Fitting a minibinder to a bacterial DUF7700 domain

The site on this bacterial DUF7700 domain-containing protein poses a mixed chemical problem. Short helices offer modest nonpolar patches, while an adjoining loop presents backbone groups and charged side chains. A binder has to cover the former without leaving the latter buried and unpaired.

Target sequence: MSLTEMRVGNFIESIPVPHEPEKTRYFPAGSLTIGLEYRVFDPVEEAKKLTAEEIAATGPDSLFHRQDTDQGVSLHVFATDGLAEYLRFDCFADEPHYHYIAPERGNMLVHFDEVTNGPMLDWALRVVRTRAPQMLTAIGADALAASVDADLLNAALNEAAEAAQDYATA

Starting binder, a 78-residue minibinder that meets the site with its second and third helices: LKERVERLYERYAEEYREELEAARTEGEFKRVLRLIRWLVFQRIVKERGAEFVAENIAEIRYANKGKSNELLEAFRRR

Predicted complex (target, then binder):
Amino acid sequence: MSLTEMRVGNFIESIPVPHEPEKTRYFPAGSLTIGLEYRVFDPVEEAKKLTAEEIAATGPDSLFHRQDTDQGVSLHVFATDGLAEYLRFDCFADEPHYHYIAPERGNMLVHFDEVTNGPMLDWALRVVRTRAPQMLTAIGADALAASVDADLLNAALNEAAEAAQDYATA
Amino acid sequence: LKERVERLYERYAEEYREELEAARTEGEFKRVLRLIRWLVFQRIVKERGAEFVAENIAEIRYANKGKSNELLEAFRRR
Repeated sequence: MSLTEMRVGNFIESIPVPHEPEKTRYFPAGSLTIGLEYRVFDPVEEAKKLTAEEIAATGPDSLFHRQDTDQGVSLHVFATDGLAEYLRFDCFADEPHYHYIAPERGNMLVHFDEVTNGPMLDWALRVVRTRAPQMLTAIGADALAASVDADLLNAALNEAAEAAQDYATA
Repeated sequence: LKERVERLYERYAEEYREELEAARTEGEFKRVLRLIRWLVFQRIVKERGAEFVAENIAEIRYANKGKSNELLEAFRRR
């Protein structure tokens, strides 16, 4: 399966803004590494980074067209080798959403419905714990999906969940 | 520029009036507002070019934000 064959979300030709390594905590899980980052997204500042051509190429679901700052915990799923990012869960206060990412091709942005699913971070930890192989396969990362070690992943996610409590009091 | 953005916004908001009225959640409503802001940007790109938009991005965003906030406040009162 490839990213553009997914029946959910909106395709964006560029990859998401890279994570900031100095603000990210890493939890190795064998072939996967879990990243935890608190992000502040400022659409005015992010818009200044775009070229005229990039602005013209934005679609209606581009983060560029959001009007207000947003913030929250990002949960990242990297391949340990090279730290290429395949999944990102932006558990943002205003517009929570997540990404299926195909390095060098783009991403599929899916809006998250907290009314039906509950708090996003809890949901994100649960789906990575139980569905990471299926999500990676949907991206086309079949070898990575097959390499997932459920016990190592579960342990890394437990550590990430505990670490994320540092942000709950902010 | 502000006045042009506001007129374009109002025109697109009228075009998408049914979608704005049909939205049942603030999230659904905000997504329609974002579509309208995108249309305003794309129209100005066509009229003035992408470099003009990049050079005037703060004014365009500010005017779009003002119009969006008017509609969002009205939505929250429904």

All structures and outcomes here are computed, and none has been measured. Each candidate is made from, and compared with, the best design so far, called the working design.

1. The first swap is Q42->W, on the binder's second helix, where glutamine hydrogen-bonds to the backbone of target A56. With it, the binder is predicted to bind far less tightly. The model cannot place this candidate reliably, perhaps because the bulky indole has no room there.

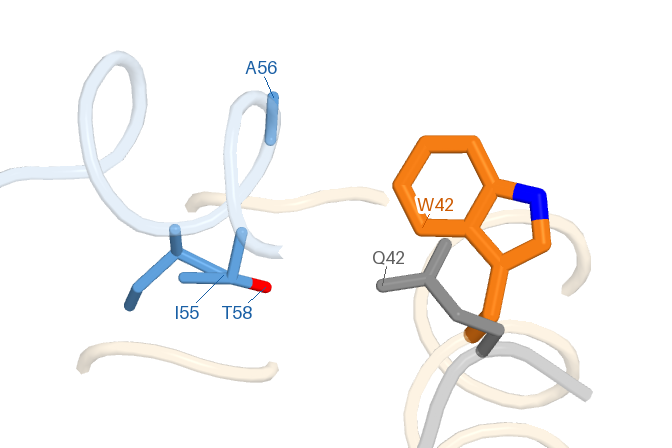
Q42->W beside target I55, A56 and T58, with the old side chain gray, the new one orange and target residues blue. Only one of the repeated predictions is pictured each time, with dashes for its possible hydrogen bonds; the description keeps to bonds found in a majority of the models.

2. This candidate pairs F41->L with N69->S. Binder F41 rests against target F64 and H65, and binder N69 hydrogen-bonds to target Q67. With both installed, the design is expected to prove a much inferior binder. No dependable complex emerges. Both side chains shrink and may fall short of their partners, but their effects cannot be separated.

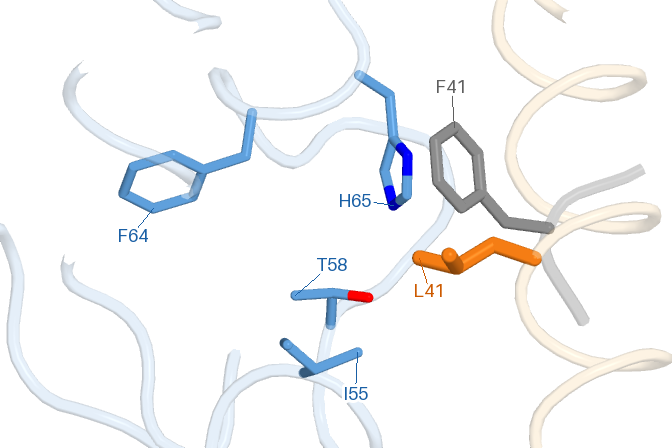
F41->L near target I55, T58, F64 and H65.

3. F41->S changes only the ring that lies against target F64 and H65. The swap is predicted to be highly detrimental to binding. The binding geometry becomes uncertain, probably because a small polar serine cannot cover the surface that phenylalanine does.

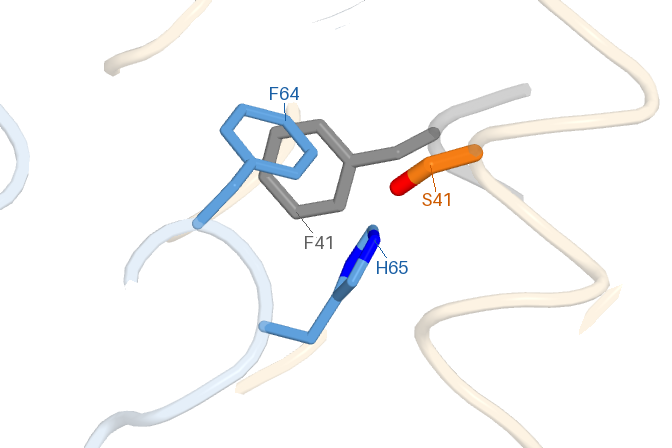
F41->S near target F64 and H65.

4. W38->R comes with Q42->I. Binder W38 lies along target G59, P60 and H65 and hydrogen-bonds to the T58 backbone, while binder Q42 bonds to the target's A56 backbone. The pair is expected to weaken binding greatly. The model finds no convincing arrangement. A flexible, charged arginine may substitute poorly for a flat ring, though isoleucine could also be responsible.

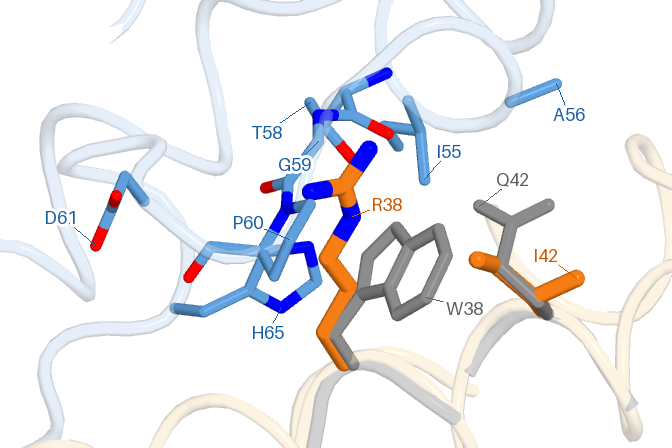
W38->R and Q42->I, laid onto the earlier design's pose, near target A56, T58, G59, P60 and H65.

5. Here R34->Y joins F41->L. Binder R34 forms salt bridges with target D61 and E95 and touches H65 and the like-charged R66; binder F41 meets target F64 and H65. In the model, this candidate engages the target less tightly than the working design. Its placement is unresolved. Tyrosine cannot form those salt bridges, but the smaller leucine is an equally plausible cause.

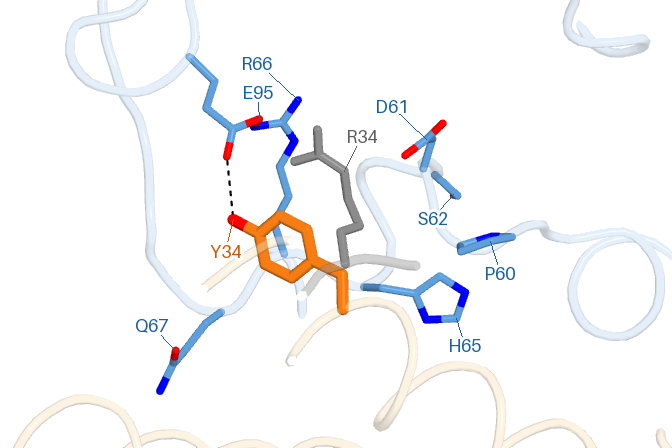
R34->Y near target D61, H65, R66 and E95.

6. A54->K and R61->Y both sit on the binder's third helix. Binder A54 touches target A52, and binder R61 touches target P43 and hydrogen-bonds to the F64 and R66 backbone. With these swaps, the binder is predicted to bind more tightly, and both carry forward.

K54 reaches target A52 and I55 and bonds to the backbone of K48 and L50, plausibly capping the carbonyls at a helix end. Y61 covers target P43 and V44 and bonds to the R66 and Q67 backbone. Binder R34 also trades its salt bridge with target D61 for backbone bonds to P60, D61 and S62. Either swap could account for the gain.

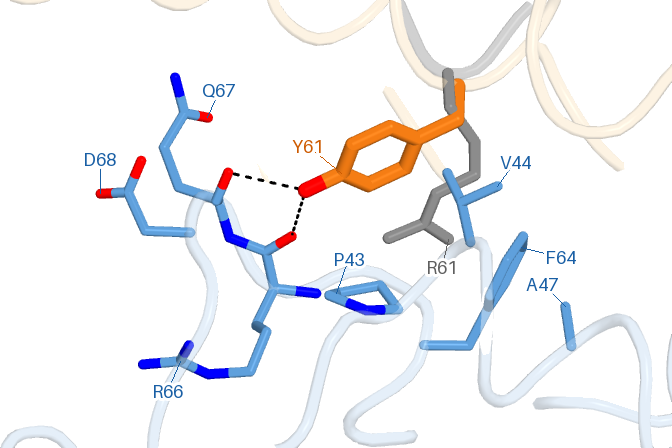
R61->Y near target P43, V44, F64, R66 and Q67.

7. Next come R37->L and W38->Y. Binder R37 hydrogen-bonds to target Q67 and the H65 backbone, and W38 spans target G59, P60 and H65 while bonding to T58. With both installed, the design is expected to prove a roughly equivalent binder, and neither is kept. L37 touches target H65 and Y38 retains the ring contacts, but their hydrogen bonds vanish, as do R34's backbone bonds. Aromatic coverage may be what matters most at 38, although a new salt bridge from binder K30 to target D68 could be compensating.

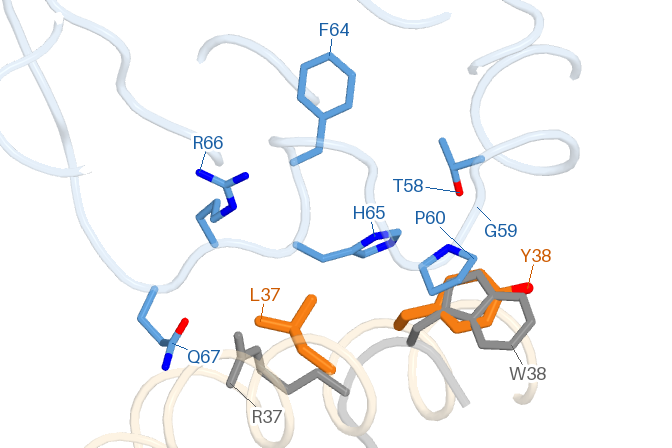
W38->Y and R37->L near target G59, P60, H65 and Q67.

8. A50->M is combined with Y61->H. Binder A50 touches target A52, and Y61 covers target P43 and V44 while bonding to the loop backbone. The combination is predicted to be severely detrimental. No trustworthy complex results. Methionine may crowd its neighbors, or the smaller, more polar histidine may cover the nonpolar patch poorly.

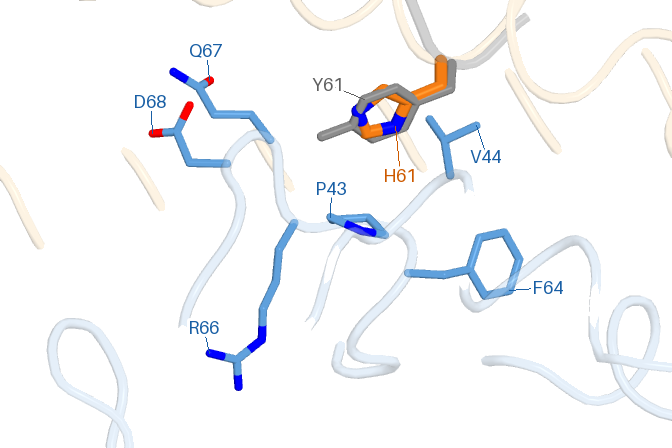
Y61->H near target P43, V44, R66 and Q67.

9. A50->P accompanies K65->Q. Binder A50 contacts target A52, while binder K65 leans on target Q67 and forms a salt bridge with D68. These swaps are expected to improve binding, and both enter the working design. P50 touches target A56 as well as A52, and Q65 gives up the salt bridge for a hydrogen bond to the Q67 backbone. Proline often suits the start of a helix, and an exposed salt bridge may be worth little, but neither swap is tested alone.

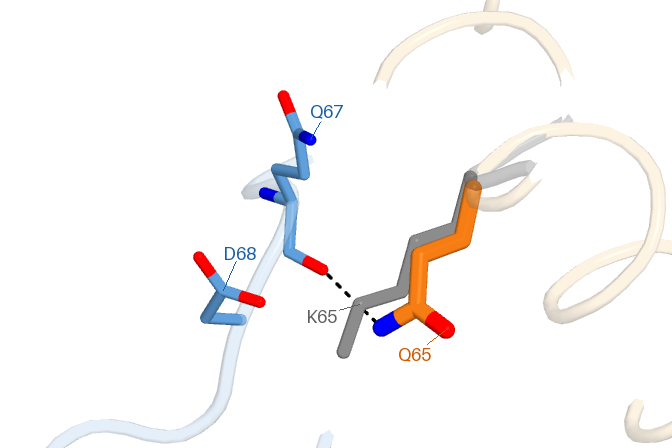
K65->Q near target Q67 and D68.

10. F41->L now appears with P50->V. Binder F41 currently touches target I55, F64 and H65, and P50 touches target A52 and A56. The modelled candidate engages the target much less tightly than the working design. L41 keeps only H65, while V50 exchanges A56 for I55. Every candidate so far with leucine at 41 has fallen behind, which suggests the ring matters, though each carries a second swap.

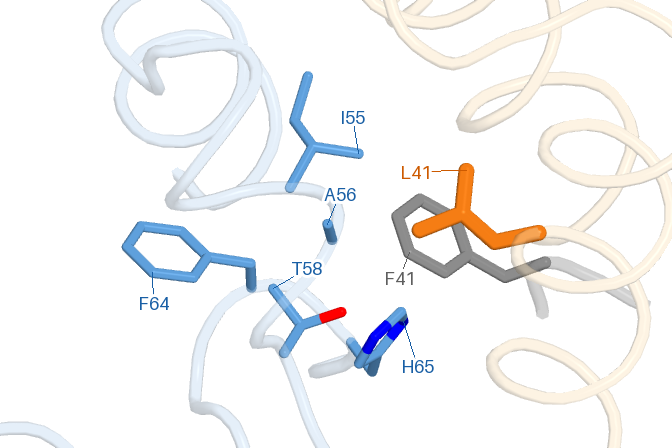
F41->L near target I55, F64 and H65.

11. This candidate has A58->L and N69->D. Binder A58 only grazes target V44, and N69 hydrogen-bonds to target Q67. With these swaps, the binder is predicted to bind less tightly. L58 reaches target K48 and D69 keeps the bond to Q67, while binder R34 loses its backbone bonds. Extra bulk may shift the binder, or the new acid may sit poorly near target D68; the contacts do not decide.

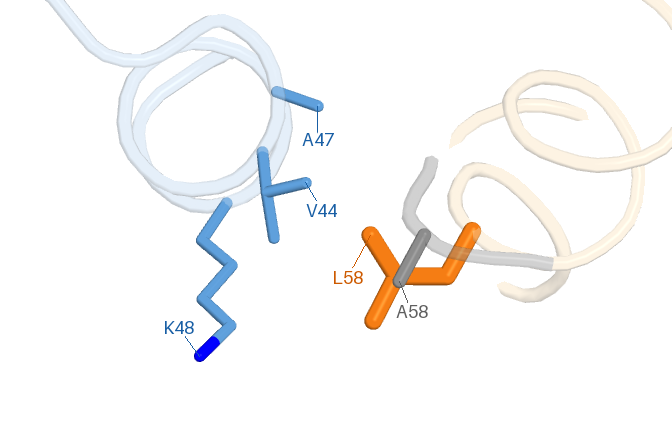
A58->L near target V44, A47 and K48.

12. W38->Y returns, together with I57->P. Binder W38 lies on the target loop at T58, G59, P60 and H65, and binder I57 touches target F64. With both installed, the design is expected to prove a far inferior binder. It has no well-defined position on the target. Since Y38 was tolerated in candidate 7, suspicion falls on proline, which disrupts backbone hydrogen bonding within a helix.

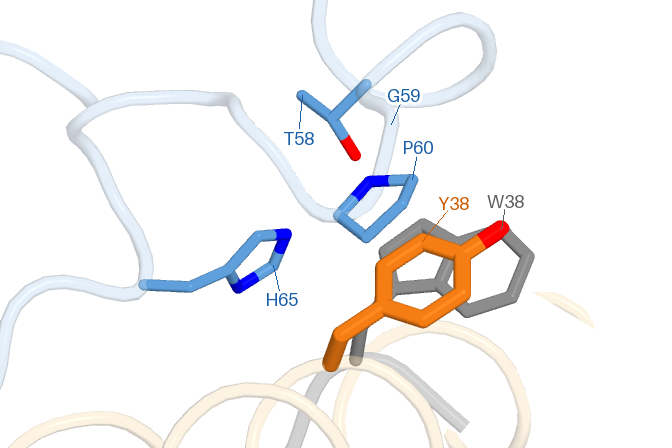
W38->Y near target T58, G59, P60 and H65.

13. R37->Q is paired with Y61->F. Binder R37 bonds to the target's H65 backbone and touches Q67; Y61 covers target P43 and V44 and bonds to the R66 and Q67 backbone. The pair is predicted to be detrimental. Q37 keeps the H65 bond and adds one to Q67, whereas F61 settles against target V44, A47, F64 and H65 without hydrogen bonds. The missing hydroxyl is a likely, though unproven, cause.

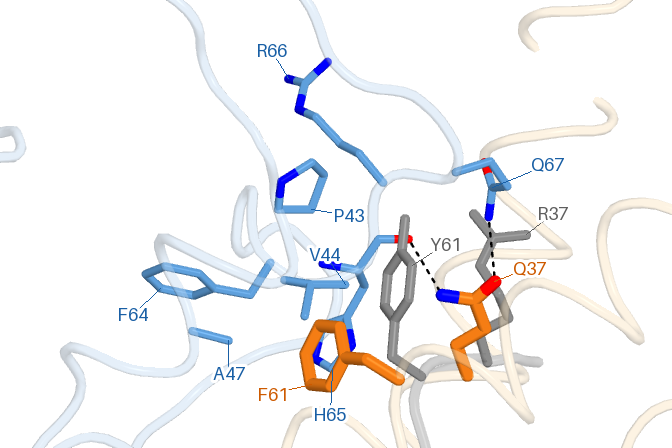
Y61->F and R37->Q near target V44, A47, F64, H65 and Q67.

14. K30->R changes a second-helix binder residue with no persistent target contact. It is expected to weaken binding. R30 also makes no lasting contact, while binder R34 shifts its salt bridge from target E95 to D61 and loses some backbone bonds. Any effect seems indirect, and the contacts do not clearly explain it.

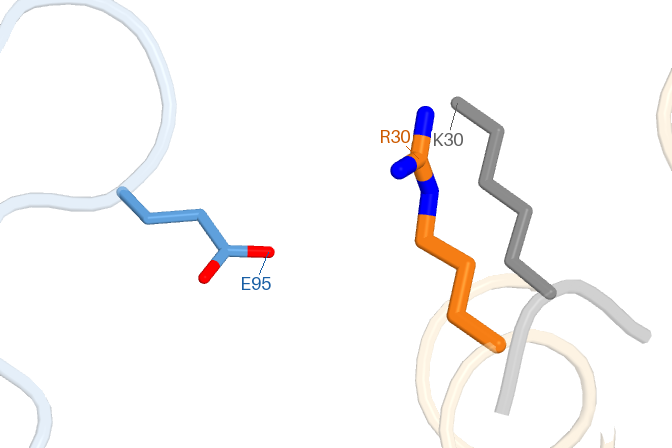
K30->R with target E95.

15. I57->F replaces the binder isoleucine that touches target F64. The binder bearing it is predicted to engage the target more tightly, and it becomes the working design. F57 contacts target P43, V44, A47, I55 and F64, although binder F41 loses touch with F64. The larger ring probably fills a nonpolar hollow between the target's helices and loop, and this time the gain belongs to a single swap.

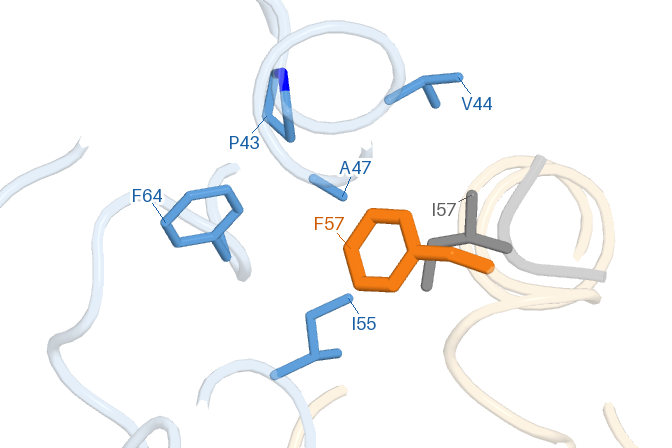
I57->F among target P43, V44, A47, I55 and F64.

16. K30->R is now combined with Q42->K. Binder K30 has no regular partner, and Q42 bonds to the target's A56 backbone. With these swaps, the binder is predicted to bind about as tightly, and neither is adopted. R30 forms a salt bridge with target D68, while K42 makes no stable contact. The A56 bond thus looks dispensable or replaceable, pointing to bulk as the trouble in candidate 1.

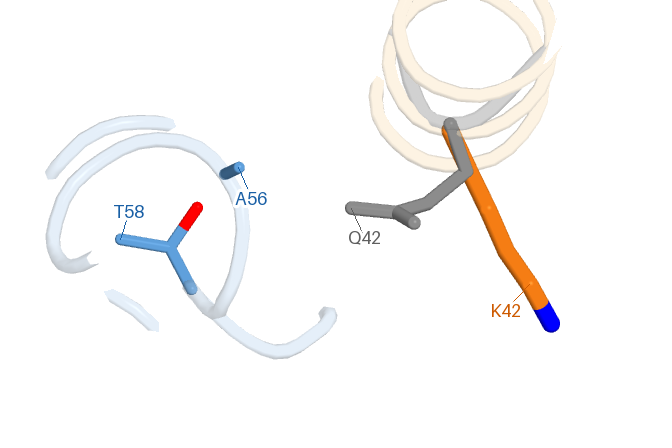
Q42->K near target A56 and T58.

17. K30->R is tried alone on the design containing F57, where K30 still lacks a steady partner. It is expected to prove an essentially equivalent binder and is not kept. R30 again stays clear of the target, so the penalty in candidate 14 does not appear general.

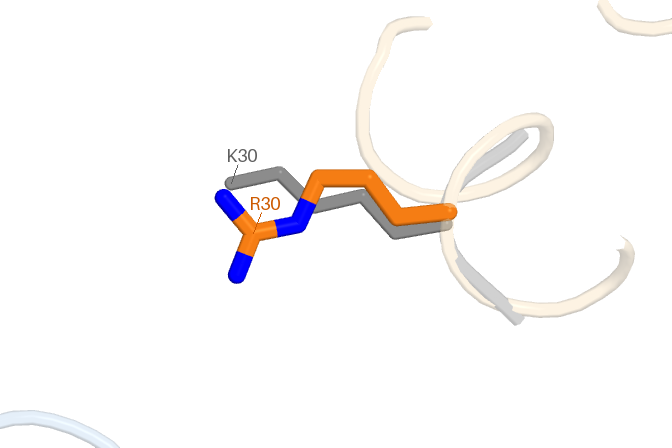
K30->R, with no target residue close enough to be drawn.

The best design overall is candidate 15, carrying A50->P, A54->K, I57->F, R61->Y and K65->Q. Its modelled interface is confident, and it is predicted to bind far better than the starting binder.

Final sequence: LKERVERLYERYAEEYREELEAARTEGEFKRVLRLIRWLVFQRIVKERGPEFVKENFAEIYYANQGKSNELLEAFRRR

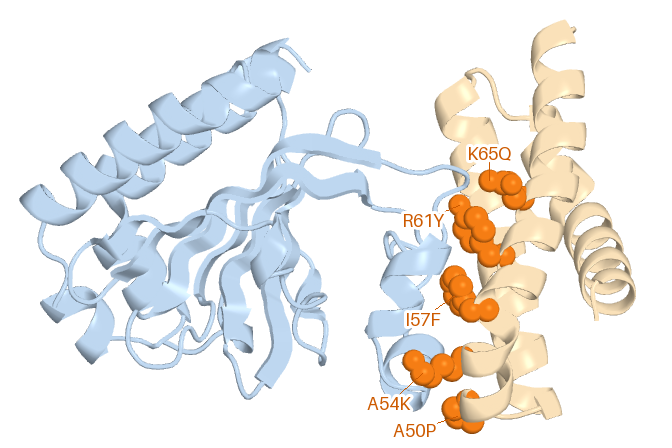
The final complex, with the target pale blue, the binder pale orange and side chains that differ from the start as orange spheres.

The predictions favor an aromatic core on the binder: F57 among target P43, V44, A47, I55 and F64, F41 against I55 and H65, and a ring at 38 over G59 and P60. Tyrosine suits binder position 61, offering both nonpolar coverage and a hydroxyl.

Around that core, the predictions favor side chains that hydrogen-bond to exposed target backbone, such as binder R34, K54 and Q65, along with proline at 50, though none of these is tested in isolation. They disfavor shrinking F41, putting tryptophan at 42 and, probably, placing proline at 57. Arginine at 30 brings no predicted benefit.